# Editing a nanobody against an Acidobacteriota PilZ domain protein

A leucine in a short loop between two strands lay at the heart of the site, within reach of four nanobody side chains and with arginines nearby. It belonged to the target, a PilZ domain-containing protein from Acidobacteriota, possibly represented here by a single domain. All structures and outcomes below were computed, and none was measured in an experiment.

Target sequence: MLVGNVILMGDRTSNDDSRGMSVRDRRFCIRYPFASDAVVLDLETGSRTEGVTSDLSMGGIFVCTSKPLPSNTRVRITLTRKDQKLDGLGMVRIVKPRIGMGIEFLDLEQPHYGVLRRWIEQLGKSR

Starting nanobody: QVQLQESGGGLVQAGGSLRLSCAASGSTISDMILGWYRQAPGKQRELVAHSLSKNFTYYADSVKGRFTISRDNAKNTVYLQMNSLKPEDTAVYYCNAIDETGPEIGDMYWGQGTQVTVSS

A model of the two together, with the target as the first chain:
């Protein structure tokens, strides 16, 4: 029996205000193995971090890097994969020291919502 | 080197409006991430708004719907239109720019600030 490769986005817990009511948030946090180049810019300091994503969901990414930014850092993110680009605003939610950081999408540049949806659809099909 | 100069601050009654300007020199703003921050007495500096690109903006919840960030690339200037002002908006407002073409740490520029005071 194959266990699905669905990875739930960890700890998107900030406002789970209704047990049993909002399972949609958890379903939109399904994570897929996914690799893209990532540039993460700390909007408070101007520092840049480059890395590679390990997974993707409708709500965020995990970026592999030895120098993750602190939790609650607002960032500009740029993902690049096969001539496609996604620019967005994110927030660092999970920090794994020397391993990487989980970044929640706060907003995306409008044309890039389509890029995200296409990536997710493609990843869902390959399973 | 980019230099930023804010203007347009002042005293205004609650419910009023002000428009802040931030003129940039030394480089063009067209490819920069621009923003406005504010610092009230005794508080940490906080984000008010970002212009991440010409058509990609973000606002703090406390100002959403009342404040609008915009840019005029021809005048090399970023604006903050502030409507429905409240006493809680009293702060020094700082213009901010991040130069994407210089990816090293510290390619981030700040203005000197302009005081906004909202009386009840």
């Amino acid at each position: 029996m194959l266990v699905g490769n669905v990875i739930l986005m960890g700890d998107r817990t900030s406002n789970d205000d209704s047990r049993g009511m909002s399972v949609r948030d958890r379903r939109f946090c399904i994570r897929y193995p996914f690799a893209s180049d990532a540039v993460v810019l700390d909007l408070e300091t101007g520092s840049r971090t480059e890395g590679v994503t390990s997974d993707l969901s409708m709500g965020g990414i995990f970026v592999c890097t030895s120098k993750p930014l602190p939790s609650n850092t607002r960032v500009r993110i740029t993902l690049t994969r096969k001539d496609q680009k996604l620019d967005g605003l994110g927030m660092v939610r999970i920090v794994k020291p020397r391993i990487g950081m989980g970044i929640e999408f706060l907003d995306l540049e409008q044309p890039h919502y389509g890029v995200l949806r296409r990536w997710i659809e493609q990843l869902g099909k390959s399973r | 080197q980019v230099q930023l100069q804010e203007s347009g601050g002042g005293l205004v009654q609650a419910g009023g409006s002000l428009r802040l300007s931030c003129a940039a020199s030394g480089s063009t703003i067209s490819d920069m991430i621009l923003g406005w921050y504010r610092q009230a007495p005794g508080k940490q500096r906080e984000l008010v708004a970002h212009s991440l690109s010409k058509n990609f903006t973000y606002y703090a919840d406390s100002v959403k719907g009342r404040f609008t960030i915009s840019r005029d690339n021809a005048k090399n200037t970023v604006y903050l239109q502030m409507n429905s002002l409240k006493p809680e908006d009293t702060a020094v407002y700082y213009c901010n720019a991040i130069d994407e073409t210089g990816p090293e740490i510290g390619d981030m520029y700040w203005g000197q600030g302009t005081q906004v005071t909202v009386s009840s």

Residues were numbered sequentially along each chain, not by an antibody scheme. Each mutant was made from and compared with the reference, the best design up to that point.

## Mutant 1: Asp31 to Asn, Glu100 to Asp

The binder's Asp31, in CDR1, had no steady target contact, while Glu100, in CDR3, formed a salt bridge with target Arg76. With both edits, predicted binding was greatly reduced. No reliable pose emerged. A shorter acid may have reached Arg76 less easily, but neither edit could be blamed alone.

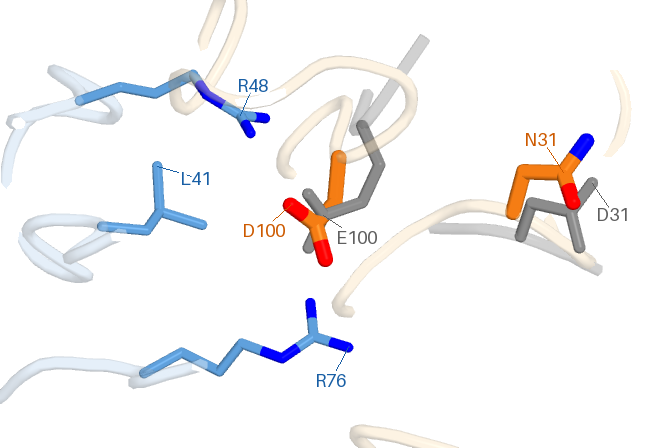
Asp31 to Asn and Glu100 to Asp are laid onto the reference pose near target Leu41, Arg48 and Arg76, with old side chains gray, new ones orange and target residues blue. Throughout, dashed lines are the polar contacts of just the one model drawn; the text follows the consensus of the predictions, so the two can differ.

## Mutant 2: Phe56 to Met

Phe56, in the binder's CDR2, rested against target Gly88, Asp107, Leu108 and Glu109. Predicted affinity was probably lower. Methionine touched the same four residues, so the contacts offered little explanation, though a flat ring may have covered this surface better than a flexible chain.

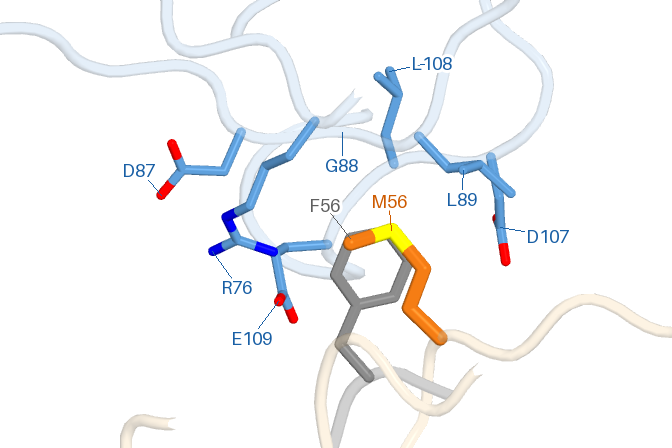
Phe56 to Met is shown with target Gly88, Asp107, Leu108 and Glu109.

## Mutant 3: Gly106 to His

Gly106, in the binder's CDR3, made no lasting contact with the target. The mutant was expected to be a much weaker binder. It could not be placed with confidence, perhaps because a bulky ring crowded the target around Gly46.

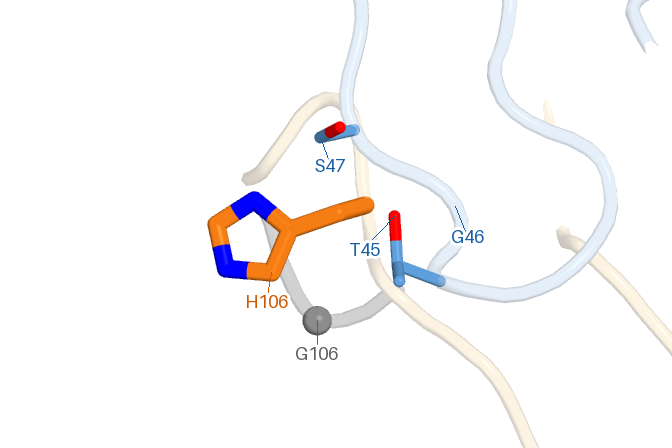
Gly106 to His is overlaid on the reference pose beside target Thr45, Gly46 and Ser47.

## Mutant 4: Leu52 to Met

The binder's Leu52, in CDR2, lay against target Leu43 and Leu89. Predicted affinity was far lower, and the complex had no dependable pose. Since both side chains are hydrophobic, leucine's branched shape may have been what suited this spot.

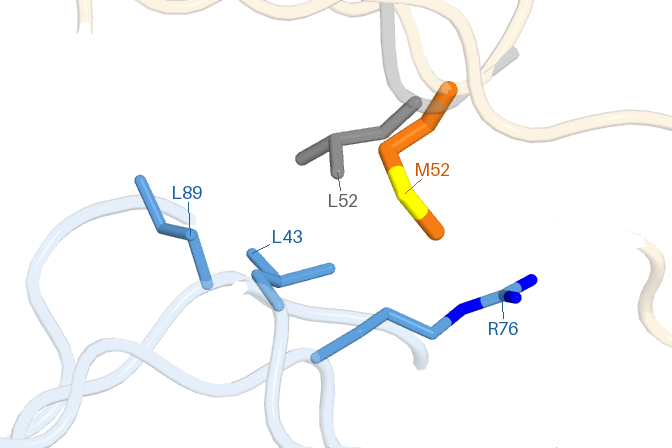
Leu52 to Met is overlaid on the reference pose with target Leu43, Arg76 and Leu89.

## Mutant 5: Ile98 to Leu, Pro103 to Ser

In the binder's CDR3, Ile98 contacted target Leu41 and Leu43, and Pro103 only grazed target Arg48. The pair sharply reduced predicted binding. The placement became uncertain, which could have reflected altered branching against the leucines, a looser loop without proline, or both.

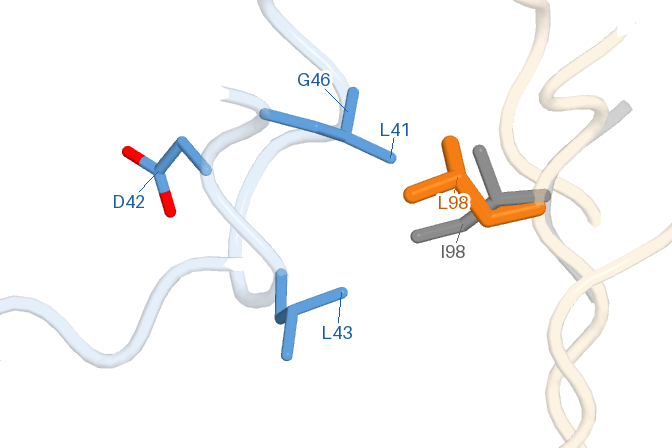
Ile98 to Leu is laid onto the reference pose near target Leu41 and Leu43.

## Mutant 6: Tyr58 to Val, Ile98 to Trp

The binder's Tyr58, in CDR2, covered target Leu89 and Leu106, while Ile98 met target Leu41 and Leu43. A much weaker binder was expected from these edits. No convincing pose was found. Valine may have left a gap and tryptophan may have overfilled its space, but their effects were not separated.

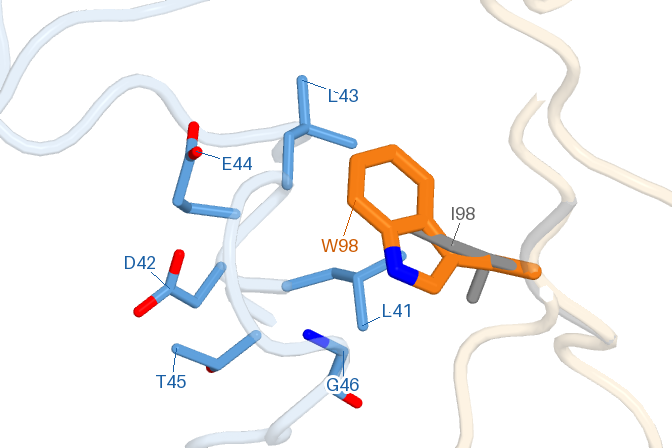
Ile98 to Trp is laid onto the reference pose beside target Leu41 through Gly46.

## Mutant 7: Phe56 to Trp

The reference still had Phe56 against target Gly88, Asp107, Leu108 and Glu109. Predicted binding was greatly improved, and this mutant became the reference. Tryptophan extended the contact to target Asp87 and Leu89 and hydrogen-bonded to Asp107, which binder Tyr58 now also touched. A broader ring with an NH donor apparently suited this partly acidic patch, offering what neither phenylalanine nor methionine could.

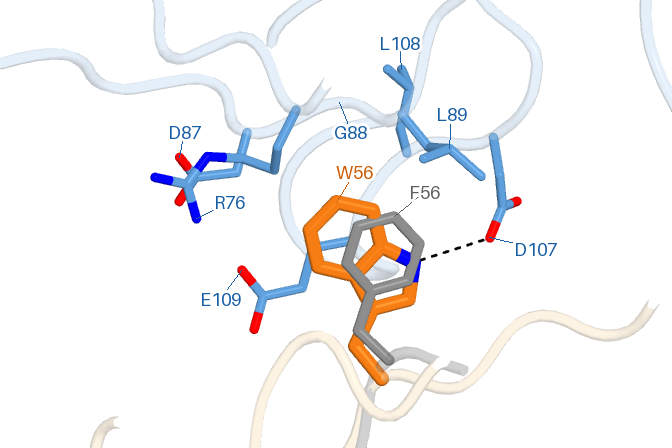
Phe56 to Trp is shown with target Asp87, Gly88, Leu89, Asp107, Leu108 and Glu109.

## Mutant 8: Tyr58 to Arg

In the new reference, Tyr58 leaned on target Leu89 and Asp107. Predicted affinity was much lower with arginine, and no trustworthy pose remained. Although its charge could have complemented Asp107, it was probably a poor substitute for a ring against leucine.

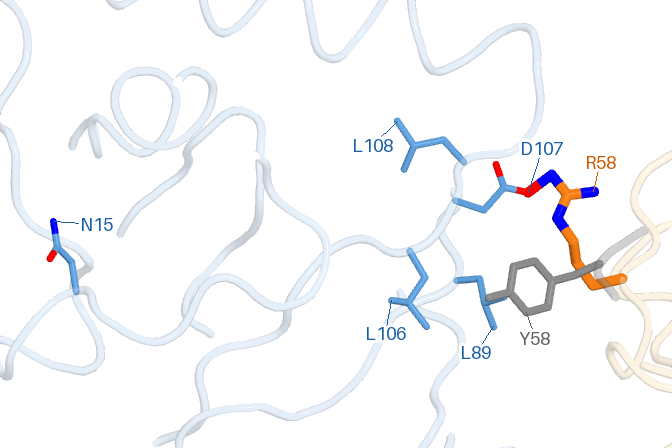
Tyr58 to Arg is shown near target Leu89, Leu106 and Asp107.

## Mutant 9: Ile105 to Gln, Gly106 to Ala

The binder's Ile105 touched target Ser47, and in this reference Gly106 shared a backbone hydrogen bond with target Gly46. The mutant was expected to be a stronger binder and replaced the reference. Gln105 contacted both Gly46 and Ser47, while Ala106 kept the backbone bond and added packing against Gly46. Binder Tyr37 also gained contact with target Glu44, and the backbone of binder Glu104 bonded to target Arg48. Glutamine may have suited the polar strand, and a methyl may have fitted where histidine had not, but the credit belonged to the pair.

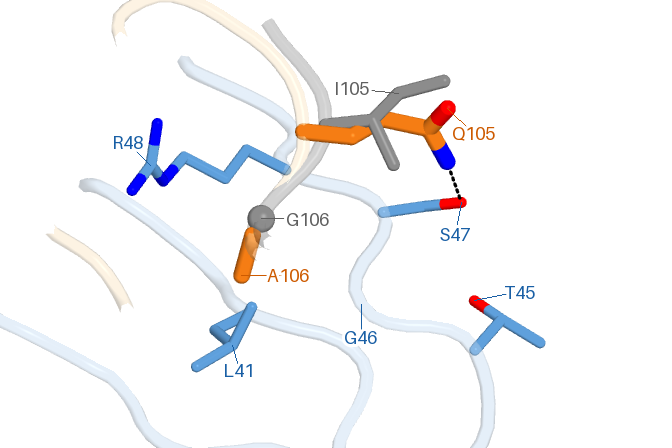
Ile105 to Gln and Gly106 to Ala are shown along target Thr45, Gly46, Ser47 and Arg48.

## Mutant 10: Ile33 to Leu

Ile33, in the binder's CDR1, sat against target Leu43 and Arg76. This edit reduced predicted binding. Leucine merely brushed Arg76 and left Leu43. Binder Leu52 gained contact with Leu43, but His50 lost it, and Tyr37 lost its hold on target Glu44 and Arg74. Moving the branch point seemed to have unsettled the surrounding packing.

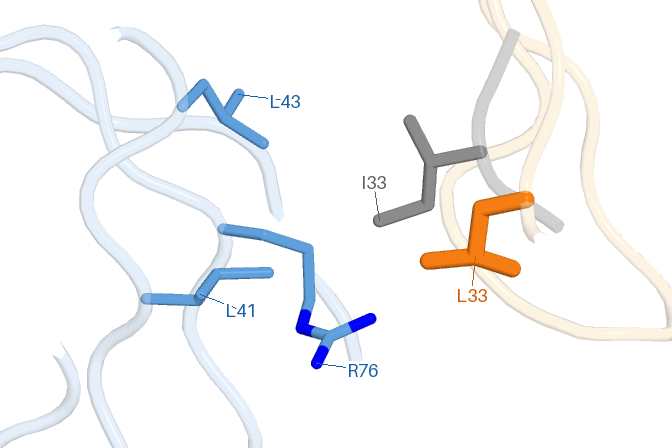
Ile33 to Leu is shown with target Leu41, Leu43 and Arg76.

## Mutant 11: Glu100 to Tyr, Gly102 to Val

The binder's Glu100 touched target Leu41 and formed the salt bridge with Arg76, and the backbones of Glu100 and Gly102 both bonded to target Arg48. Predicted affinity was far lower. Tyr100 lay against Arg76 and hydrogen-bonded to it, but the salt bridge and its other contacts were gone. Val102 kept its backbone bond. The lost charge was a plausible cause, although valine could also have strained the loop.

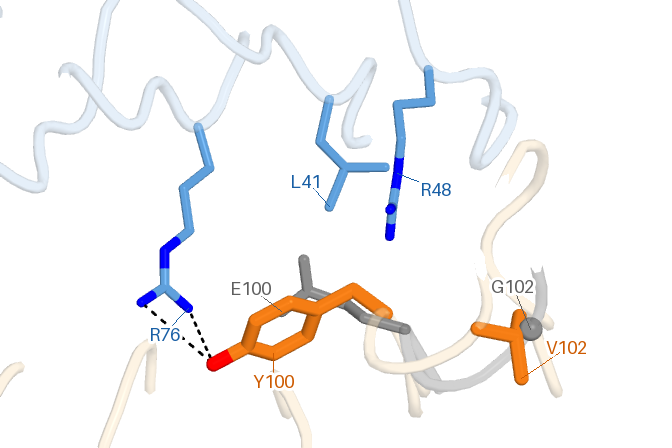
Glu100 to Tyr and Gly102 to Val are shown with target Leu41, Arg48 and Arg76.

## Mutant 12: Tyr58 to Ser

Here the binder's Tyr58 spanned target Leu89, Leu106 and Asp107. The serine version was expected to bind more weakly. Ser58 scarcely reached Leu89, and binder Tyr37 and His50 lost their hydrogen bonds to target Arg74. As with arginine, the likely cost was the missing aromatic surface.

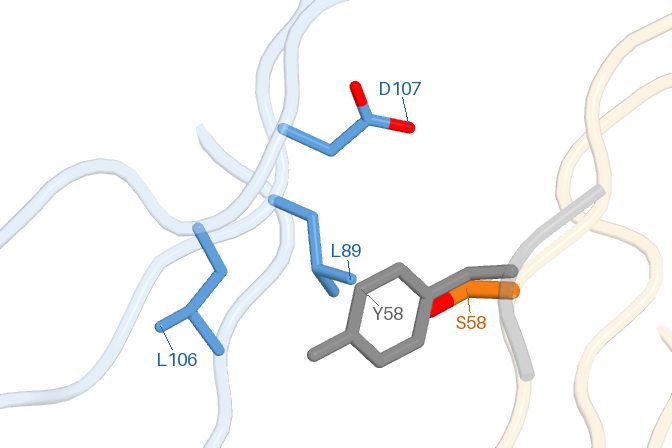
Tyr58 to Ser is shown with target Leu89, Leu106 and Asp107.

## Mutant 13: Glu100 to Asp, Pro103 to Glu

The binder's Glu100 contacted target Leu41, Arg48 and Arg76, while Pro103 skimmed Arg48. Predicted binding was essentially unchanged, so the reference stayed. Asp100 kept Leu41 and moved its salt bridge from Arg76 to Arg48, which Glu103 hardly touched. One arginine apparently could stand in for the other.

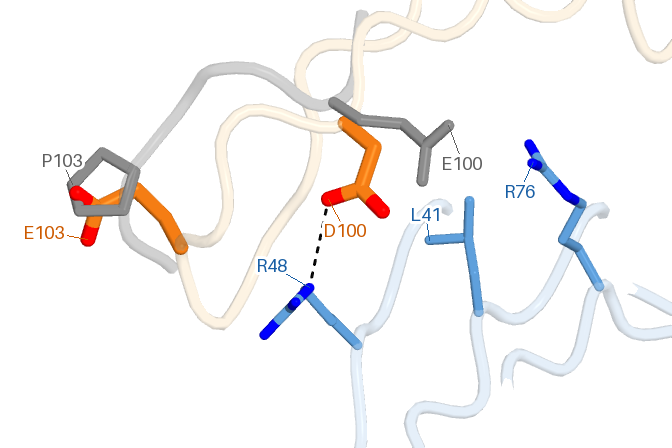
Glu100 to Asp and Pro103 to Glu are shown with target Leu41, Arg48 and Arg76.

## Mutant 14: Thr28 to Ser, Glu100 to Asp

Thr28, in the binder's CDR1, had no steady target contact, and Glu100 paired with target Arg76. Predicted affinity stayed about the same, and neither edit was kept. Ser28 made no steady contact either, while Asp100 formed salt bridges with both target Arg48 and Arg76. Aspartate thus seemed acceptable here, suggesting that mutant 1 had suffered from Asn31 or from its earlier background.

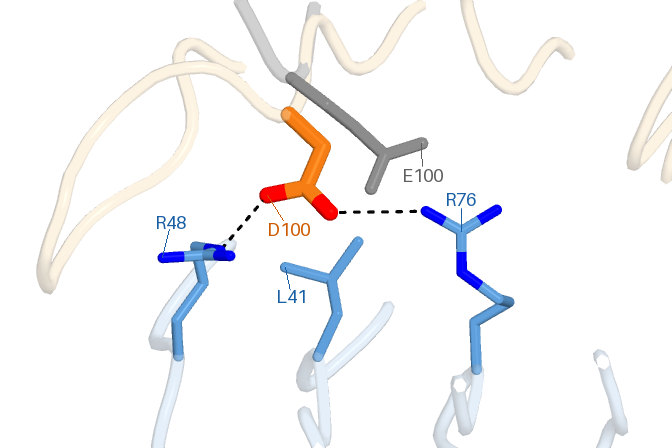
Glu100 to Asp is shown with target Leu41, Arg48 and Arg76.

## Mutant 15: His50 to Gly

His50, in the binder's CDR2, pressed against target Leu43 and Arg74 and hydrogen-bonded to the latter. Predicted binding was greatly reduced. Glycine made no stable contact, binder Ile33 lost Leu43, and Tyr37 lost target Glu44 and Arg74. The ring had probably supported its neighbours as well as making its own contacts.

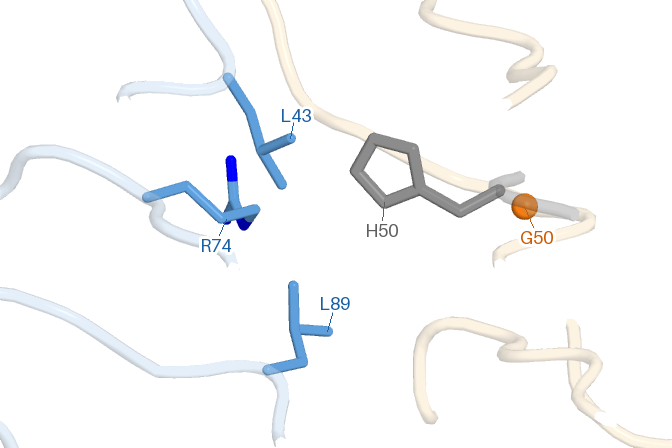
His50 to Gly is shown with target Leu43, Arg74 and Leu89.

## The final design

The best design was mutant 9, carrying Phe56 to Trp, Ile105 to Gln and Gly106 to Ala. It was expected to be a much stronger binder than the starting nanobody, and its interface was predicted with confidence.

Final nanobody: QVQLQESGGGLVQAGGSLRLSCAASGSTISDMILGWYRQAPGKQRELVAHSLSKNWTYYADSVKGRFTISRDNAKNTVYLQMNSLKPEDTAVYYCNAIDETGPEQADMYWGQGTQVTVSS

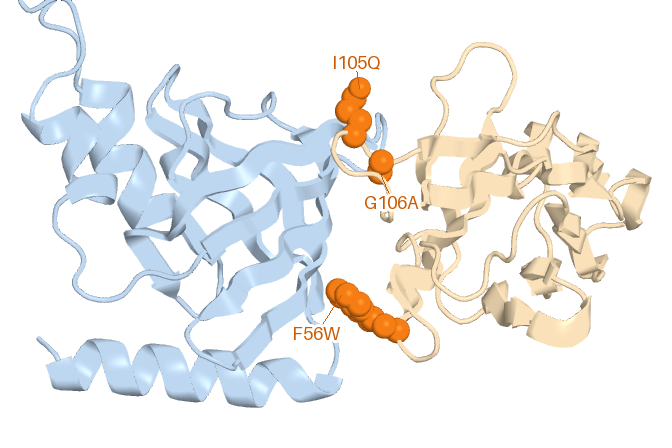
The final complex is shown with the target pale blue, the binder pale orange and the side chains that differ from the start as orange spheres.

## What the predictions favored

Around target Leu43 and Leu89, the predictions favored closely fitted binder side chains: Ile33, Leu52 and His50, which also bonded to target Arg74. Even conservative swaps at 33 and 52 lowered predicted affinity. Ile98 also lay on Leu43, though it was replaced only alongside other edits.

The target patch spanning Asp87 to Leu89 and Leu106 to Glu109 favored aromatics, with tryptophan at binder position 56 donating a hydrogen bond to Asp107 and tyrosine at 58 covering the leucines. Target Arg48 and Arg76 appeared to favor an acid at binder position 100, and the strand at Gly46 and Ser47 suited Gln105 paired with a small Ala106.

The changes to avoid were removing the rings at 50 or 58, putting a bulky residue at 106 and, less certainly, giving up the ring at 56 or the charge at 100.